# Swapping residues in a minibinder against a tetratricopeptide repeat protein

The surface in question is a patch on a tetratricopeptide repeat protein, formed by two helical stretches and a short loop that mix nonpolar and charged side chains. The binder has 87 residues and three helices. All structures and outcomes here are computed, so treat them as likely but untested.

Target sequence: MDLLEEYRRANFTFESGDPLGASRMLEPIVEAEPGNAAVRLLLARAYFNSAQLNRAEEQLRTLIERDPSDHYAHHVLGRTLERAGRFSEALPHLRLAAAMHRHNDYDEAVRRAEAWVGKNGGRTEYAAEQSGPEQSGPEQSGPE

Starting binder: DDDVDDLVSALFADLAALWDFIDASPFSEEDRPALKAFLRALRELVDSAVAARDGSASPSSFRRSPRIFRRLILRFRRKLARRLRSQ

Structure prediction before any mutation:
């Protein structure tokens, strides 16, 4: 079977609203071409759309490890973490994606996540507003 | 606790240096806030990763976060250099 042809069939399956089926078709393609970022990204989207959030996260972190400037991978990872209820971990990825690339979907995702964190007591005014990188010196003493 | 702590310290030093560089360089009034927003978001991501390492049963999958962040910083430095040359 031609891998390009299989990929196109998986993509058609995904766009036809069967992300679970698409994920099953994409898994062997990713195994055959583990360095193919486009196939891995479609697999991650298929996992996300079929609510396989842990598997989506794994693929997206692999994409980011290989290309840390992949703004779309950061965005989808943020969305994945958000759906898993991990809002504090999601928000930095969503913000990073929005800072890398202007897109209404990215901005909306940031606003939605910020609202959730604010509503649930995350009142984190960025304490690192000033050049936080200069921080730390001392280790963090726990509050007493 | 050893090599990782050194990498984290170097990472924060890199972020501070980039912040100062953006302030000192002749980026446009449109570019400077966008570049700072990126750097602020990256700093938040580093803070989140450090907090997760310290407070959780550490998902083993993220022991390499400092290396990922240093690579992202390297790519960002190249972007800054290109933007300055094209101005």
């Amino acid at each position: 079977m031609d891998l390009l042809e299989e990929y196109r069939r998986a993509n058609f399956t995904f766009e036809s609203g069967d992300p679970l089926g698409a994920s099953r078709m994409l898994e062997p393609i990713v195994e055959a071409e583990p360095g193919n970022a486009a196939v891995r990204l479609l697999l991650a989207r298929a996992y996300f759309n079929s609510a396989q959030l842990n598997r989506a996260e794994e693929q997206l972190r692999t994409l980011i490890e290989r290309d840390p400037s992949d703004h779309y991978a950061h965005h989808v990872l943020g969305r994945t973490l958000e759906r898993a209820g991990r809002f504090s971990e999601a928000l930095p990825h969503l913000r990073l994606a929005a800072a890398m690339h202007r897109h209404n979907d990215y901005d909306e995702a940031v606003r939605r996540a910020e609202a959730w964190v604010g509503k649930n007591g995350g009142r984190t005014e960025y304490a690192a507003e000033q050049s936080g990188p200069e921080q730390s010196g001392p280790e963090q003493s726990g509050p007493e | 606790d050893d090599d990782v702590d050194d990498l984290v310290s170097a990472l924060f030093a890199d972020l501070a240096a980039l912040w100062d560089f953006i302030d000192a360089s002749p980026f446009s009034e449109e570019d400077r806030p966008a570049l700072k927003a990126f750097l602020r978001a990256l700093r938040e991501l580093v803070d989140s990763a450090v907090a997760a390492r310290d407070g959780s049963a550490s998902p083993s999958s993220f022991r390499r976060s400092p290396r990922i962040f240093r690579r992202l910083i390297l790519r960002f430095r190249r972007k800054l250099a290109r933007r300055l040359r094209s101005q």

The patch takes in target residues I64 to R66, P68 and S69 in the loop, and much of S88 to M100. Swaps are always in the binder, and each variant is compared with the parent, the best design so far.

## Variant 1

The swaps are A to S at position 41 (helix 2) and L to V at position 72 (helix 3). The starting design has no reliable pose, so its contacts are unknown. The variant is inferior by the score and just as hard to place, which leaves the reason open.

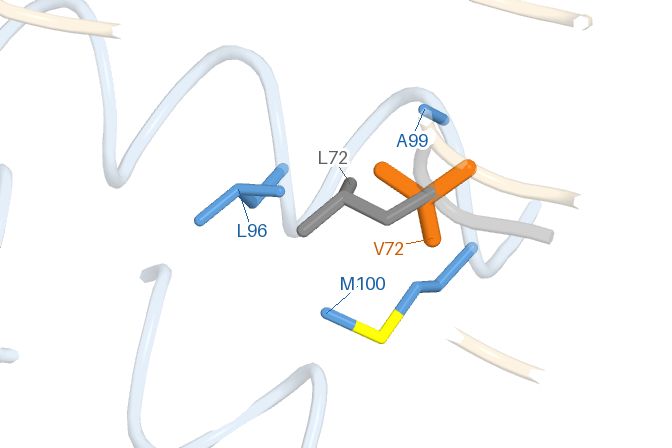
L to V at position 72 near target L96, A99 and M100, with the old side chain gray, the new one orange and the target blue. In every panel, a dashed line is a polar contact in that particular model; some don't hold up in repeat predictions, and the text doesn't count them.

## Variant 2

Still on the starting design, we have A to W at position 13, R to Y at position 43 and R to Q at position 71, one per helix. Binding is predicted to weaken. No dependable pose emerges to explain it.

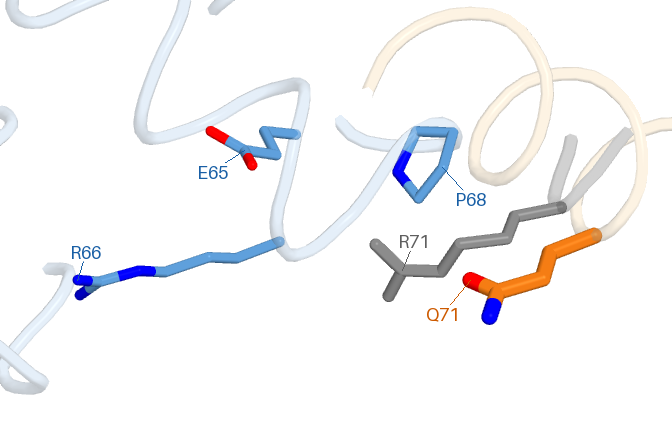
R to Q at position 71, with target E65, R66 and P68.

## Variant 3

This one combines F to L at position 12 (helix 1), A to T at position 41 and L to M at position 72. By the score it is inferior to the start, and its placement stays uncertain.

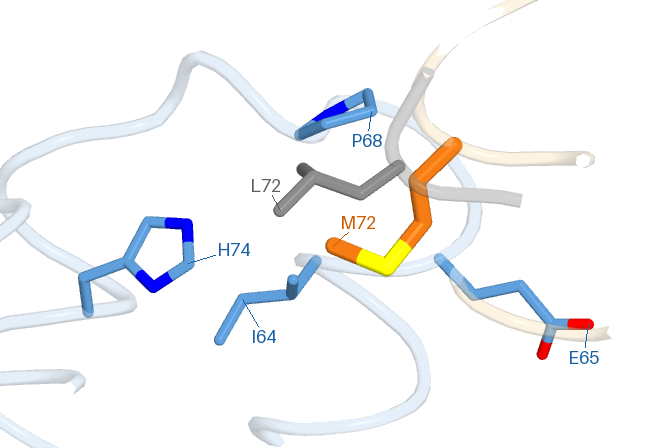
L to M at position 72, with target I64, E65, P68 and H74.

## Variant 4

F to L at position 12 returns, with D to Y at position 54 (helix 2) and F to W at position 62 (helix 3). Predicted binding is about unchanged. The binder still has no settled pose, and the start remains the parent.

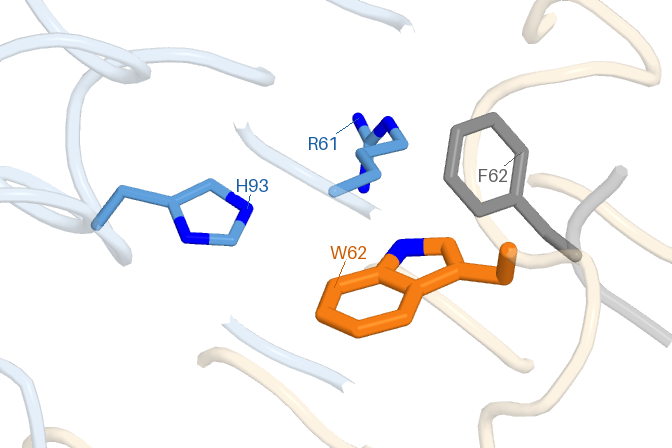
F to W at position 62, with target R61 and H93.

## Variant 5

F to Y at position 12 accompanies three helix 2 swaps: F to I at position 38, R to Q at position 40 and A to L at position 52. The set is predicted to strengthen binding and becomes the parent.

Now there is a pose to read. I38 rests on target A99, Q40 on target Y126 and L52 on target E89, while Y12 makes no lasting contact. A compact isoleucine may let helix 2 lie closer than phenylalanine does, though no swap can be credited alone.

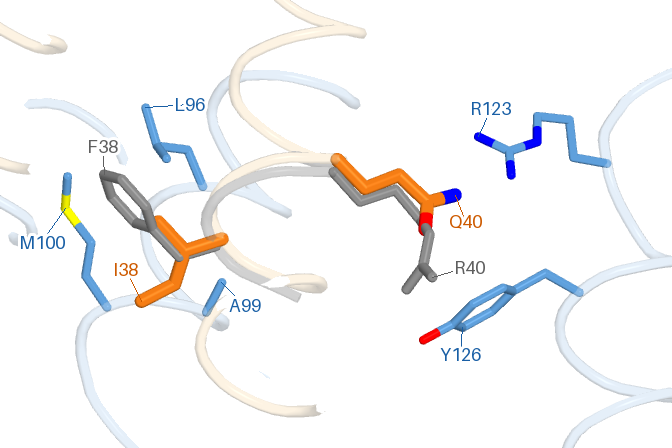
F to I at position 38 and R to Q at position 40, with target L96, A99, M100 and Y126.

## Variant 6

The swaps are D to G at position 2, I to T at position 68 and R to Y at position 75. D2 is off the interface. On helix 3, I68 lies against target E65, and R75 forms a salt bridge with target D67 and a hydrogen bond with target S69.

The result is inferior by the score, and the pose becomes unreliable. Losing either nonpolar packing or the charge pair could be responsible.

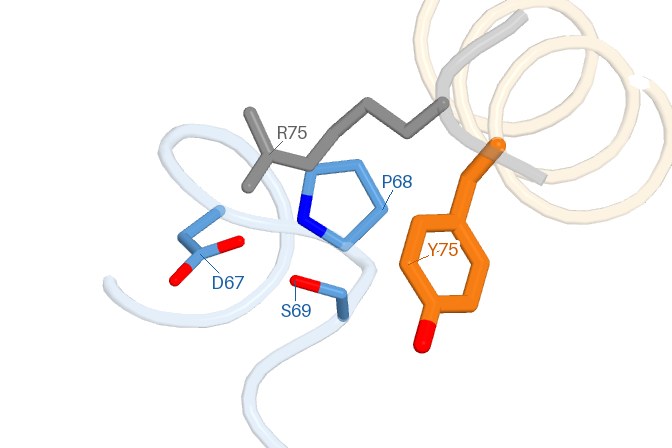
R to Y at position 75, with target D67, P68 and S69.

## Variant 7

Both swaps are on helix 2: A to F at position 37 and L to Y at position 45. A37 grazes target A99, and L45 sits on target P92 and H93.

Predicted binding weakens sharply, with no trustworthy pose left. Two aromatic rings may be more than this face can accommodate.

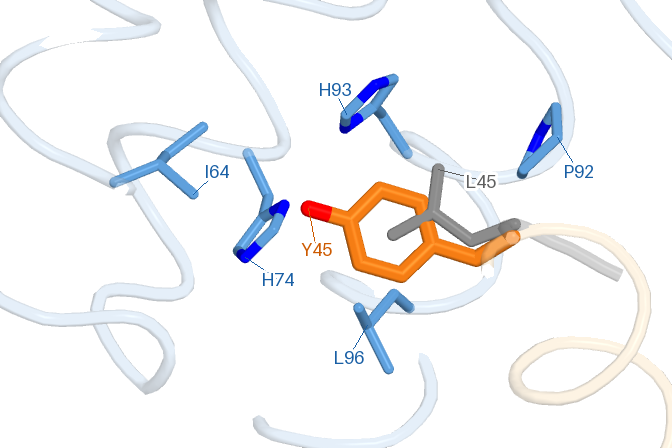
L to Y at position 45, with target P92, H93 and L96.

## Variant 8

Here R to Y at position 75 comes with S to R at position 9 and L to I at position 42. R75 holds target D67 and S69, S9 has no steady contact, and L42 brushes target L96.

This variant is superior by the score and takes over as parent. Y75 leans on target S69, which L72 no longer does, and E44 gains contact with target P92. R9 and I42 behave much like their predecessors. The salt bridge at 75 thus looks dispensable, shifting suspicion for variant 6 to its other swaps.

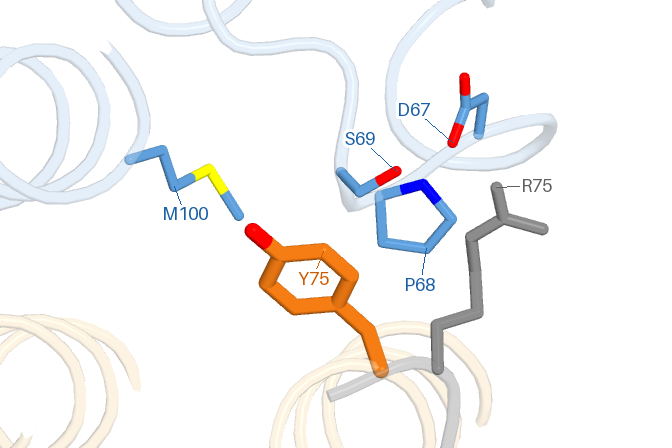
R to Y at position 75, with target D67, P68, S69 and M100.

## Variant 9

D to G at position 2 and I to T at position 68 are joined by W to R at position 19 and L to I at position 80. Only I68 has steady contacts, with target I64 and E65.

By the score, the variant is far inferior. T68 meets target E65 and P68 instead, and the binder shifts: A41 moves from target R95 to P92, E44 loses its salt bridge to R95, and L52 leaves target E89. Threonine may be too small and polar here, though replacing W19 could also disturb the binder's fold.

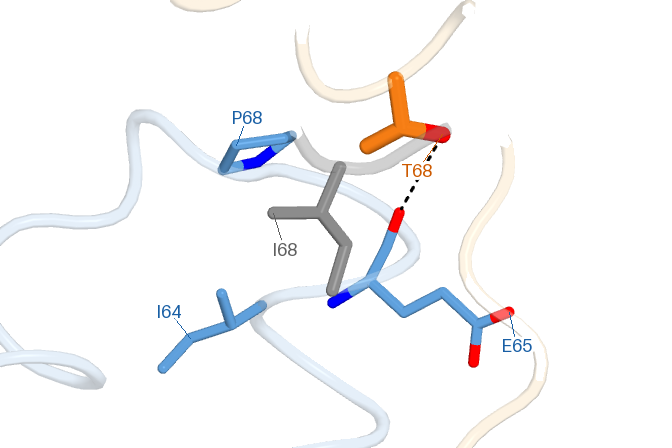
I to T at position 68, with target I64, E65 and P68.

## Variant 10

Next come A to Q at position 34 (helix 2) and R to E at position 82 (helix 3), neither starting in steady contact with the target.

The pair is predicted to strengthen binding and is carried forward. Q34 hydrogen bonds to the backbone of target A99, while E82 stays off the interface. Glutamine's reach and amide group offer a plausible explanation, although the charge reversal may contribute.

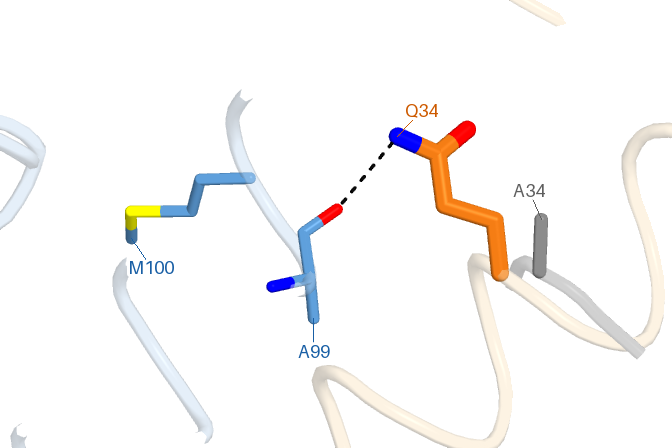
A to Q at position 34, with target A99 and M100.

## Variant 11

The swaps are A to I at position 41 and L to M at position 45. A41 nestles against target R95 and L96, with L45 one turn along on target P92 and H93.

A large weakening of binding is predicted, and the pose is lost. Alanine may be all that fits at 41, and methionine may not reproduce leucine's branched shape.

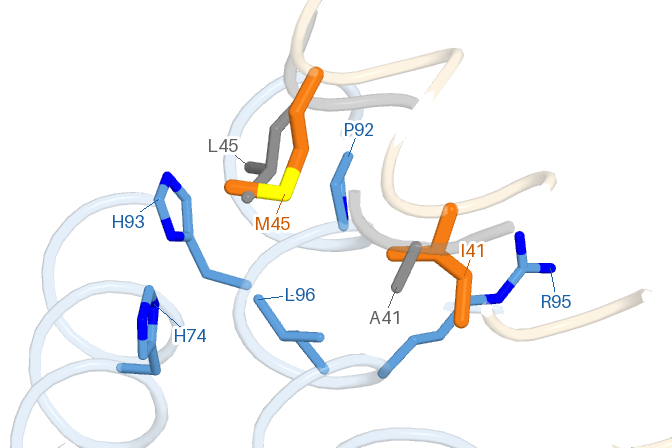
L to M at position 45 and A to I at position 41, with target P92, H93, R95 and L96.

## Variant 12

I to A at position 68 is paired with L to V at position 72. I68 contacts target E65, and L72 spans target P68 and L96.

The variant is far inferior by the score and cannot be placed reliably. Shortening both side chains probably removes much of helix 3's nonpolar packing.

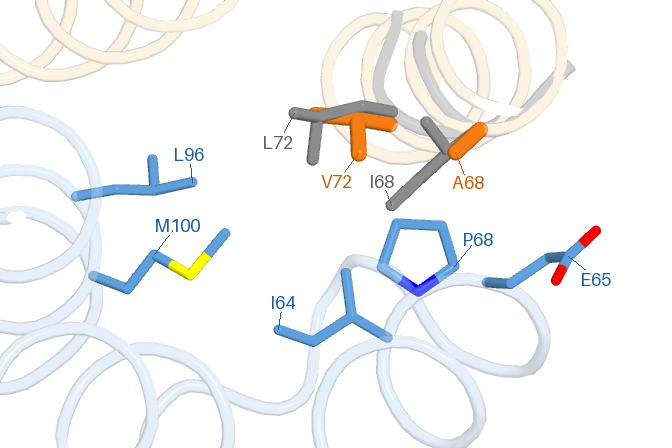
L to V at position 72 and I to A at position 68, laid onto the earlier pose, with target I64, E65, P68 and L96.

## Variant 13

This set is I to S at position 38, E to D at position 44, L to A at position 45 and R to F at position 71. I38 covers target A99, E44 touches target P92 and pairs with R95, and L45 covers target P92 and H93. R71 lies on target P68 and hydrogen bonds to the target E65 backbone.

Binding is predicted to weaken greatly, and no clear pose survives. The set trims nonpolar surface on helix 2, shortens an acid and removes a hydrogen bond donor, so the blame cannot be divided.

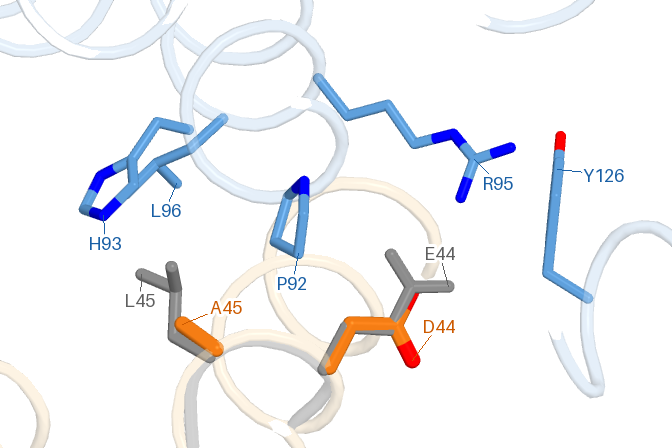
L to A at position 45 and E to D at position 44, laid onto the earlier pose, with target P92, H93 and R95.

## Variant 14

The swaps are I to V at position 22 (helix 1) and S to G at position 56 (a loop), both without steady target contacts.

Superior by the score, this becomes the parent. The new residues are also off the interface, so contacts do not explain the gain.

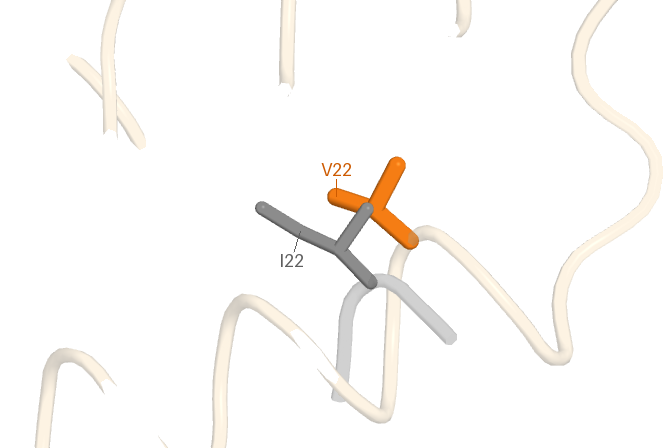
I to V at position 22, with no target residue close enough to draw.

## Variant 15

We have A to L at position 37, E to Y at position 44, S to K at position 48 and I to F at position 68. A37 and S48 skim target A99 and E89, respectively. E44 engages target P92 and R95, and I68 contacts target I64, E65 and P68.

The variant proves far inferior by the score. The pose shifts, putting L37 on target R95, Y44 on target E89 and P92, and K48 faintly against target E125. F68 keeps the same neighbors, and helix 3 adds contacts with target R66 and L96. However, the salt bridge at 44, Q34's hydrogen bond, A41's contact with target R95 and L52's with target E89 all go. The added bulk probably pushes helix 2 out of register.

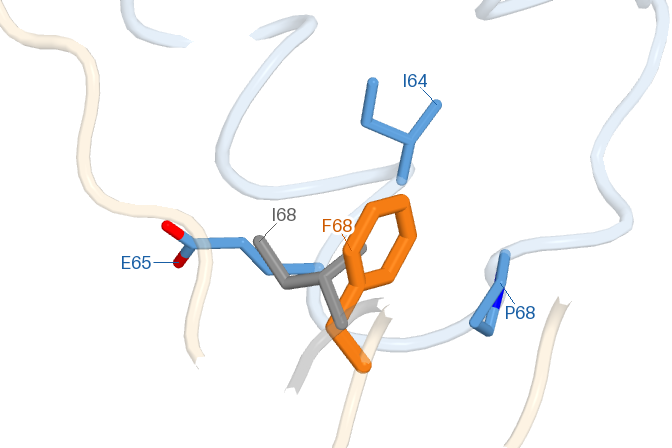
I to F at position 68, with target I64, E65 and P68.

## Variant 16

The swaps are Q to P at position 34, A to V at position 37 and L to I at position 72. Q34 bonds to the target A99 backbone, A37 just reaches the same residue, and L72 contacts target P68 and L96.

Predicted binding is much weaker. P34 and V37 make no steady contact, and in a shifted pose I72 meets target I64, P68 and H74 while F76 settles on target L96 and M100. Proline cannot supply glutamine's hydrogen bond, and both it and the two β-branched residues may suit these helices less well.

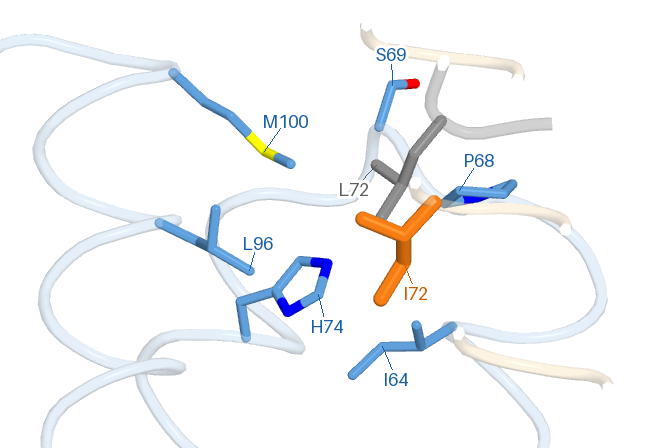
L to I at position 72, with target I64, P68, H74 and L96.

## Variant 17

L to I at position 72 now comes with Q to S at position 34 and L to R at position 45. The old residues contact target P68 and L96, the target A99 backbone, and target P92 and H93, respectively.

By the score this is far inferior, and the pose is undefined. Serine is likely too short for the hydrogen bond, and arginine puts a charge where leucine's shape seems to matter.

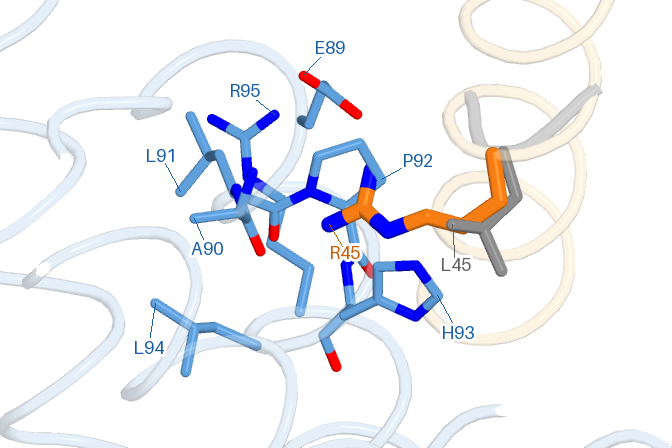
L to R at position 45, laid onto the earlier pose, with target E89, P92, H93 and R95.

## Variant 18

The swaps are S to V at position 48, A to V at position 49, S to P at position 58 (a loop) and S to A at position 86. Only S48 reaches the target, lightly, at E89.

The combination is predicted to strengthen binding and becomes the parent. V48 sits firmly against target E89, and the other three stay off the interface. I38 gains target M100, while L72 loses target L96. Valine may help by covering the glutamate's nonpolar stem, though it is not tested alone.

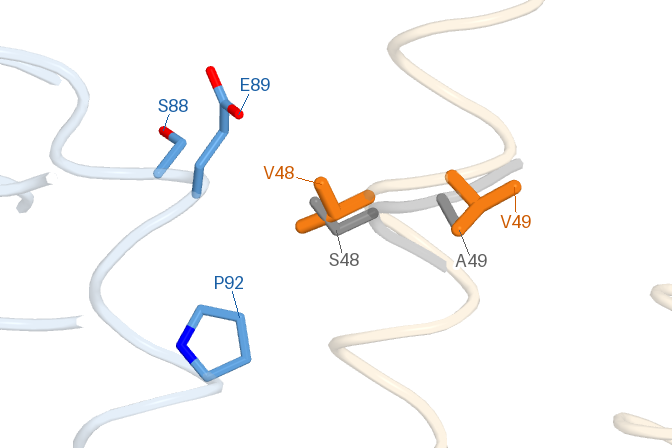
S to V at position 48 and A to V at position 49, with target S88, E89 and P92.

## Variant 19

V to G at position 48 is combined with R to L at position 64 (helix 3). V48 rests on target E89, and R64 forms a salt bridge with target E65.

The variant is inferior by the score. G48 makes no steady contact, L64 only grazes target R61, I64, E65 and H93, and the pose shifts, taking I38 off target M100. Losing either the packing or the charge pair could account for it.

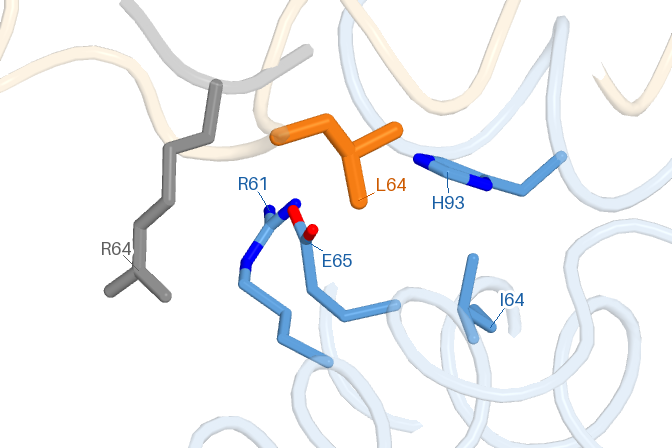
R to L at position 64, with target R61, I64, E65 and H93.

## What this target wants from a binder

The best design is variant 18, which carries the swaps of variants 5, 8, 10 and 14 as well as its own. It is far superior to the start by the score, with a confidently predicted interface.

Final binder: DDDVDDLVRALYADLAALWDFVDASPFSEEDRPQLKAILQAIRELVDVVVALRDGGAPPSSFRRSPRIFRRLILYFRRKLAERLRAQ

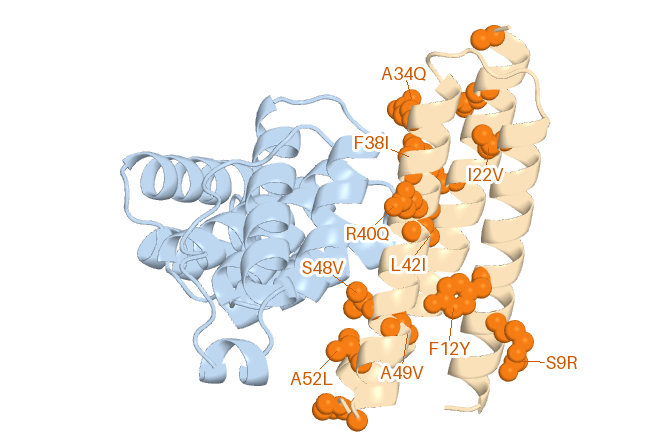
The final complex, with the target pale blue, the binder pale orange and side chains that differ from the start as orange spheres.

On helix 2, the predictions favor a row of modest nonpolar side chains: I38 on target A99 and M100, a small A41 against target R95 and L96, L45 on target P92 and H93, and V48 on target E89. Two polar residues support the row, with Q34 reaching the target A99 backbone and E44 pairing with target R95.

On helix 3, they favor aliphatic I68 and L72 around target P68, and an aromatic Y75 on target S69 and M100. Arginines complete this side, with R64 pairing with target E65 and R71 bonding to the backbone of target E65 and R66.

The predictions argue against enlarging A37 or A41, giving up the polar contacts at 34, 44, 64 and 71, or replacing L45, I68 or L72, even with similar residues. Since swaps always come in groups, these are patterns across variants, and no single position is tested in isolation.